The target is a MIP18 family-like domain-containing protein. Its binding site consists largely of loops, with prolines, methionines and aromatic rings interspersed with charged side chains.

Target sequence: MPTVEEVRENLKEVLDPELHLSIVDLGLLYGVDVAGEQNEHVTVTMTLTSPMCPVGPQFRKEVLEKVEAMEGVKTAKVDVTFTPPWDPREMASDDVKMMLGIW

The starting design is a 69-residue, three-helix minibinder: GLSRRARLRRALRIFRRLRRYSSGNYYAANYAGDPDYLGLTEADYRAAAAELRRYYSAEIDRIERELRR

Computed backbone of the complex, before any changes:
């Protein structure tokens, strides 16, 4: 049911707990995979700005719950990786780059 | 919009915050629920934190140099 783009659009609302900016605009969303004959199995791959953030596990659960709440999703999984490490010069939107002074 | 100097100061605050959250004594707290939850060992988390901290420190140094010009 949901497309990759619909999942990505839904996740634009999710704000990073340290910077309070969209995880999509920050470039923290590395990928979305939809599987199953009805696109009912969703896997999100993302990174964090810090692996030592004390709310990291709760934030992962927030992302998981956001995806699970989408119509047509039966299972969801959120994988967090630091390979590659987040690189806002290559990954962030132009607006975020301007905010970070990395142009 | 903001002047060049003001933009640099904002970026400096952001990178200093990011560096602060890439260091500290909360390894156990971040693993409290499950190191396999994130698919990495403690050594992997420490390595990632160190790499991010080095990156943020380099950006801080760059911005501080720009502010001195």
């Amino acid at each position: 049911m949901p497309t990759v783009e619909e999942v990505r659009e839904n996740l634009k609302e999710v704000l990073d707990p340290e910077l309070h900016l969209s995880i999509v605009d920050l470039g923290l969303l590395y990928g979305v995979d939809v599987a199953g004959e009805q696109n009912e199995h969703v896997t999100v791959t993302m990174t964090l700005t810090s692996p030592m953030c004390p709310v990291g596990p709760q934030f992962r659960k927030e992302v998981l719950e956001k995806v699970e709440a989408m119509e047509g999703v039966k299972t969801a999984k959120v994988d967090v990786t630091f390979t590659p490490p987040w690189d806002p010069r290559e990954m962030a939107s132009d607006d975020v780059k301007m905010m970070l002074g990395i142009w | 919009g903001l002047s060049r100097r003001a933009r640099l100061r904002r970026a400096l605050r952001i990178f200093r915050r990011l560096r602060r959250y890439s260091s500290g004594n909360y390894y156990a707290a971040n693993y409290a629920g499950d190191p396999d939850y994130l698919g990495l060992t403690e050594a992997d988390y420490r390595a990632a934190a160190a790499e991010l901290r080095r990156y943020y420190s380099a950006e801080i140094d760059r911005i501080e140099r720009e502010l001195r010009r």

Nothing here is measured; every structure and outcome is computed. Each step makes replacements in the incumbent, the best design so far, and is judged against it. Residues belong to the binder unless marked as the target's.

Suppose someone swaps in R17K/E51M. Would that upgrade predicted binding? No, it is more of a wash, and the incumbent stays. In helix 1, K17 keeps arginine's hydrogen bond to the backbone of target E18 and adds packing and a salt bridge there. In helix 3, M51 only grazes target P85, where glutamate rested. Y21 and S22 lose backbone hydrogen bonds to target S50, so gains and losses may cancel.

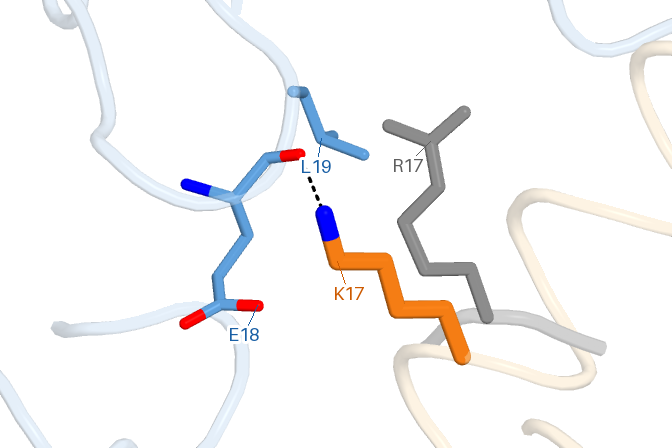
R17K beside target E18 and L19, with the old side chain gray, the new one orange and target residues blue. Here and below, any dashes link polar atoms that lie close in one sampled model; a bond that most other predictions lack is treated as absent in the text.

How would Y45F/E59D change the binder's engagement with the target? It weakens predicted engagement and is dropped. Both positions lie in helix 3. Without its hydroxyl, ring 45 moves from target F82 to target P51 and M52, while the shorter D59 retains the salt bridge to target R89. Neither replacement can be blamed separately.

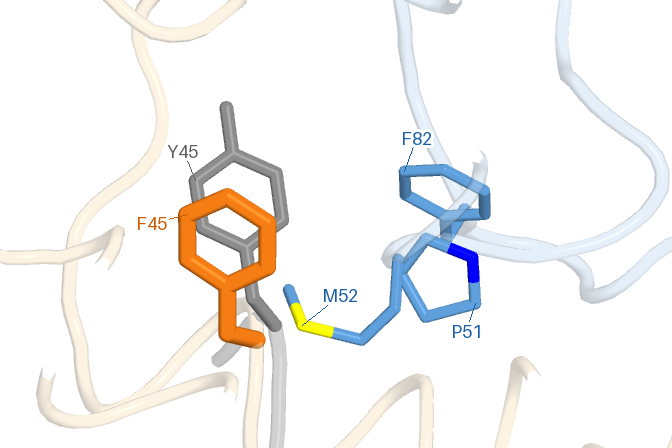
Y45F with target P51, M52 and F82.

Would you rate L18I positive, negative or null for predicted affinity? Null, most likely, so leucine stays. From helix 1, leucine reaches target L19, T49 and W86; isoleucine, branching nearer the backbone, keeps only target T49. Some of that packing is apparently dispensable.

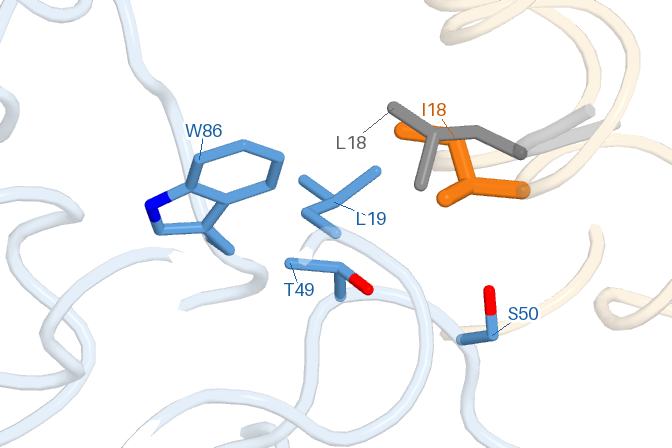
L18I with target L19, T49, S50 and W86.

True or false: F15H/E59D strengthens binding? False; predicted binding gets weaker, and the pair is discarded. F15 in helix 1 lies against target L100 and I102, which the smaller, more polar histidine hardly reaches. Lost hydrophobic contact is a plausible cause. D59 still pairs with target R89, but its presence in both setbacks makes it suspect too.

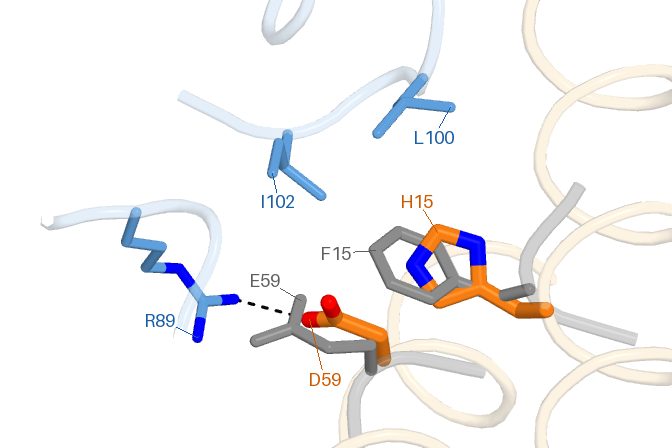
F15H/E59D with target R89, L100 and I102.

Could you say whether the binder attaches better after N30H/L38G? No, it is predicted to attach about as before, and the incumbent stands. Position 30 in helix 2 makes no lasting target contact either way, and loop position 38 only brushes target R60, so there is probably little to lose.

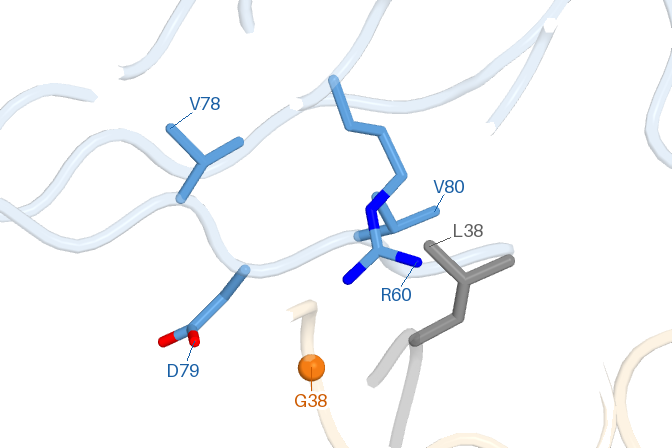
L38G with target R60, V78, D79 and V80.

Suppose R10W/L18V goes into helix 1. Would that be an upgrade? No, it is a predicted downgrade and is set aside. Tryptophan keeps arginine's contact with target M99 and adds target L100, but the short valine gives up leucine's packing against target L19, T49 and W86. Valine may be too small where isoleucine suffices, though losing R10 could also matter.

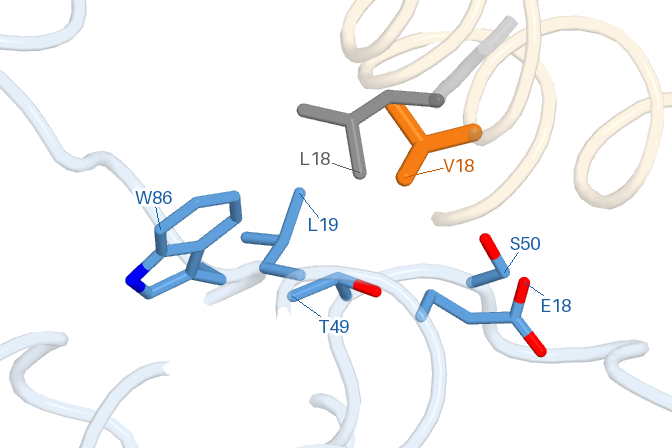
L18V with target E18, L19, T49, S50 and W86.

How would A49L change engagement? It weakens modelled engagement, so alanine remains. This helix 3 position trades contact with target M52 for target P51. Elsewhere, Y27 loses target M52, and A11 and F15 lose target L100. The extra bulk may shift the binder's seating, at a cost that new contacts do not repay.

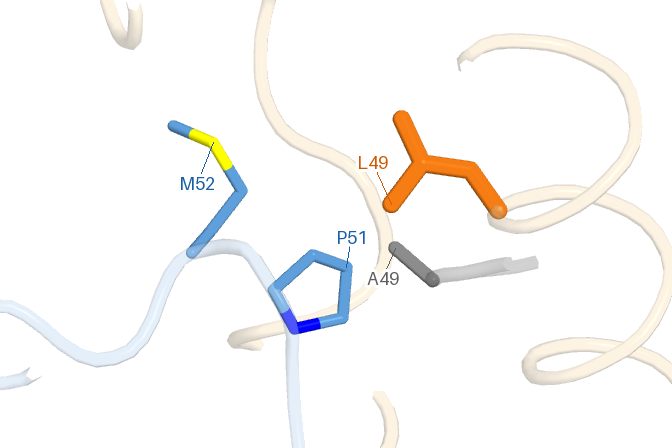
A49L with target P51 and M52.

Is R10M positive, negative or null for predicted affinity? Negative, most likely, and arginine is retained. R10 rests against target M99, whereas methionine scarcely meets it. Since the tryptophan variant also fares worse despite keeping that contact, arginine may offer something beyond packing, perhaps its charge.

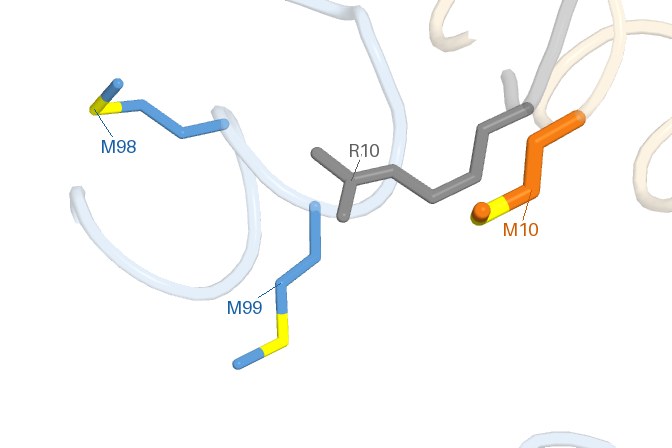
R10M with target M98 and M99.

True or false: R4I/Y21H in helix 1 strengthens binding? False; computed binding is essentially unchanged, and neither is kept. I4 skims target W103, where arginine had no stable contact. H21 preserves tyrosine's packing with target E18 and backbone hydrogen bond to target S50. Its added hydrogen bond to target E18 brings no evident net benefit.

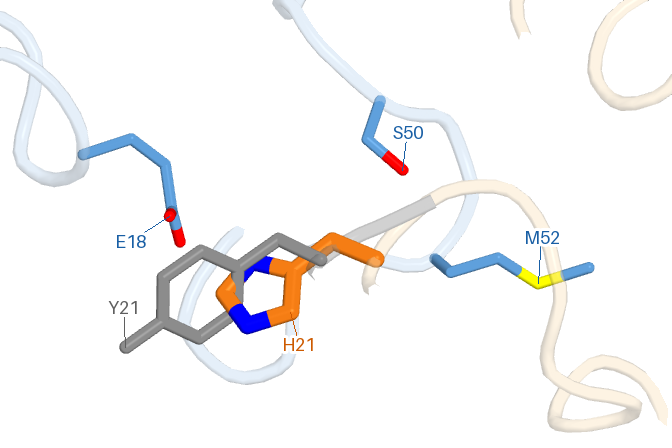
Y21H with target E18, S50 and M52.

Could you say whether the binder attaches better after Y21M/Y45F? Yes, it is predicted to attach better, and this becomes the incumbent. Flexible M21 stays against target E18 and adds target C53, although the backbone hydrogen bonds from positions 21 and 22 to target S50 disappear. F45 keeps target F82 and gains target P51. Nonpolar side chains may suit this largely hydrophobic loop, but the credit belongs to the pair.

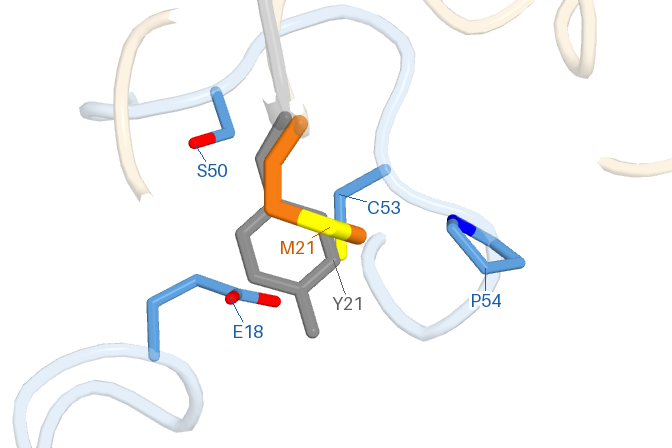
Y21M with target E18, S50, C53 and P54.

Suppose someone introduces S22F/E59Y. Would that be an upgrade? No, it is a large predicted downgrade and is rejected. In the incumbent, S22 of helix 1 lightly touches target T49 through M52, and E59 pairs with target R89. The variant has no reliable modelled placement, so its contacts cannot explain the result. Crowding by phenylalanine and loss of the salt bridge are both possibilities.

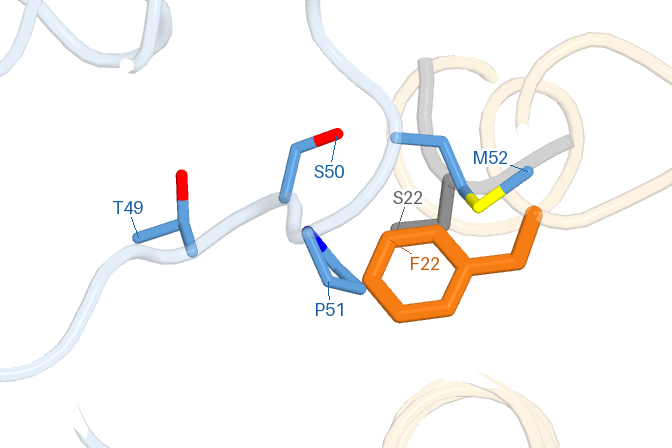
S22F with target T49, S50, P51 and M52.

How would E51F/R62N in helix 3 alter engagement? It is expected to weaken engagement, so the incumbent holds. F51 meets target P85 as glutamate does. The shorter, neutral N62 removes a positive charge near target R89 but forfeits arginine's hydrogen bond to the backbone of target G101. That bond may be worth more than relief from the repulsion.

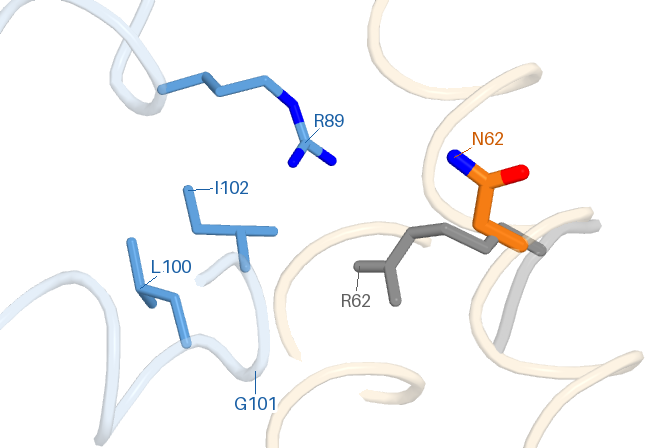
R62N with target R89, L100, G101 and I102.

Would you rate R7Q positive, negative or null for predicted affinity? Positive, most likely, and it joins the incumbent. In helix 1, R7 has no persistent target partner, whereas glutamine settles against target W103. R4 now meets that ring too, and Y31 and F45 gain target M52. A shorter, uncharged side chain may let this arginine-rich helix sit more comfortably against the indole.

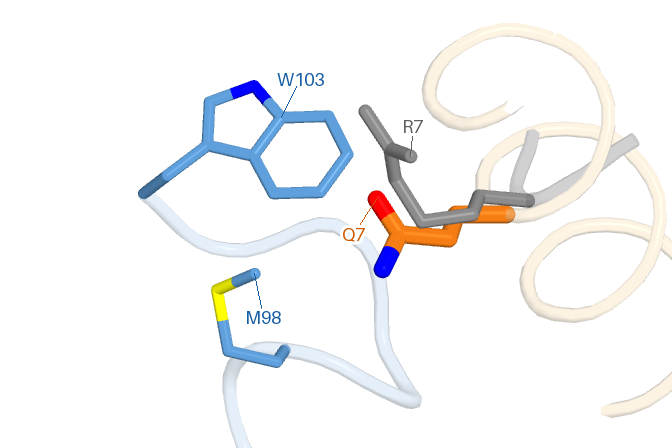
R7Q with target M98 and W103.

True or false: Y37R/L40Y strengthens binding? False; predicted binding gets much weaker, and both are dropped. In the loop before helix 3, Y37 lies against target R60 and V80, while arginine barely reaches target R60, perhaps because like charges repel. Y40 keeps leucine's contacts with target V80 and F82, adding target T81 and a hydrogen bond to the backbone of target V80. Losing Y37 seems the likelier cause, though it is not tested alone.

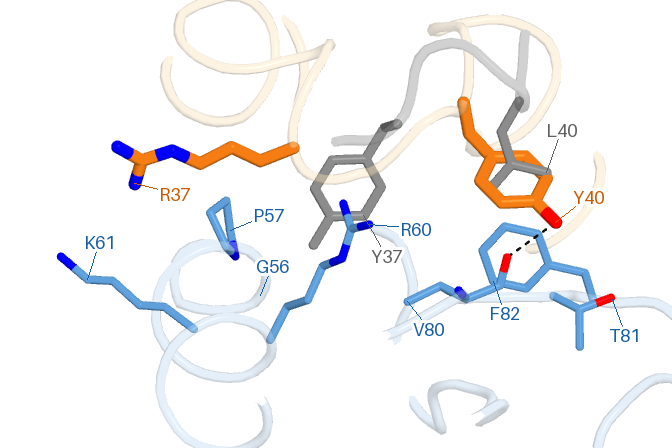
Y37R/L40Y with target R60, V80, T81, F82 and neighbors.

Could you say whether the binder attaches better after S22L/L52Y? No, it is predicted to attach less well, and the incumbent stays. L22 presses against target S50 and P51, which serine only brushes. In helix 3, L52 contacts target P51; tyrosine adds packing with target T49, S50, F82, P85 and W86, plus hydrogen bonds to target T47 and the backbones of target L48 and W86. Yet I14, Y26 and N30 lose contacts, suggesting that the added bulk displaces other parts of the binder.

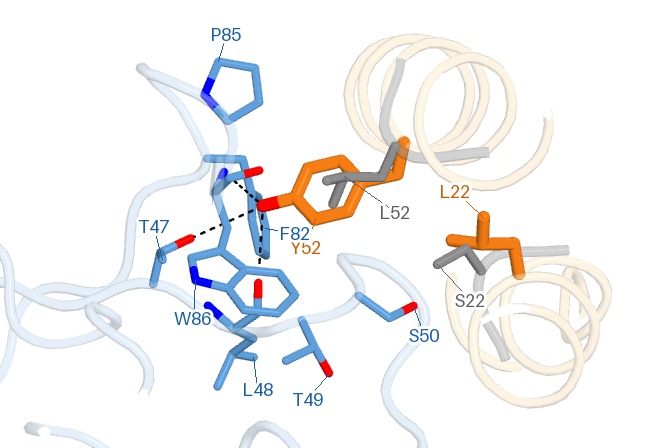
S22L/L52Y with target T47 through S50, F82, P85 and W86.

Suppose someone swaps in Y26D/L52Y. Would that be an upgrade? No, it is a computed downgrade and is not kept. Y52 forms the same extensive network, but loop residue D26 abandons the aromatic ring's packing against target M52 and P54. N30 and Y31 also lose contacts nearby. A carboxylate probably suits that nonpolar patch poorly, and Y52, present in both weaker variants, may share the blame.

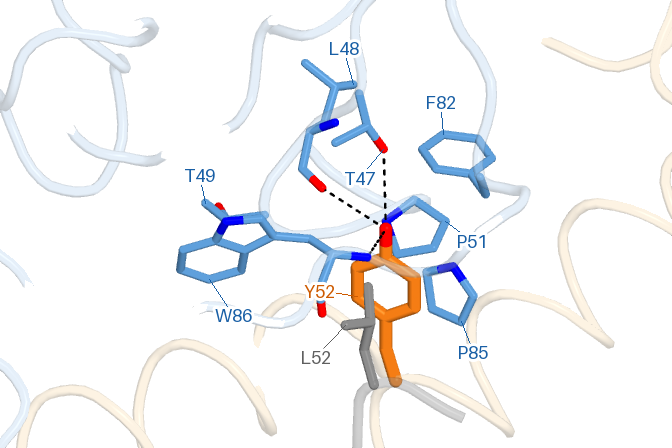
L52Y with target T47 through T49, P51, F82, P85 and W86.

The best design overall carries R7Q/Y21M/Y45F and is predicted to bind far better than the start, with a confidently modelled interface.

Final sequence: GLSRRAQLRRALRIFRRLRRMSSGNYYAANYAGDPDYLGLTEADFRAAAAELRRYYSAEIDRIERELRR

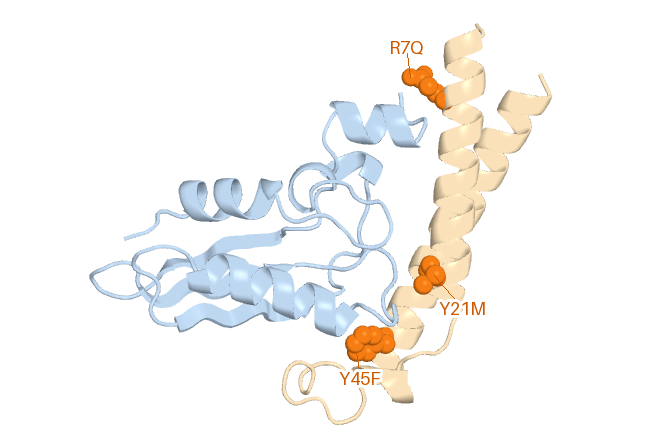
The final complex, with the target pale blue, the binder pale orange and the R7Q/Y21M/Y45F side chains as orange spheres.

Against this target, the predictions favor broad, mostly nonpolar packing with a few polar anchors. In helix 1, that means neutral Q7 against target W103, arginine at 10 beside target M99, and hydrophobic residues at 14, 15 and 18 over target L19 and L100. Around target P51 through P54, they favor the M21 and F45 pair, an aromatic ring at 26, small side chains at 22 and 49, and leucine at 52. Y37 and L40 cover target R60, V80 and F82. The anchors to preserve include E59 opposite target R89, and the hydrogen bonds from positions 17, 56 and 62 to the target backbone.

The predictions discourage extra bulk at 49 and methionine at 10. Less certainly, because the evidence comes from paired replacements, they discourage enlarging 22 or 52, shrinking 15, 18 or 62, placing charge at 26 or 37, and replacing E59. New local contacts seem to help only when the rest of the interface stays well seated.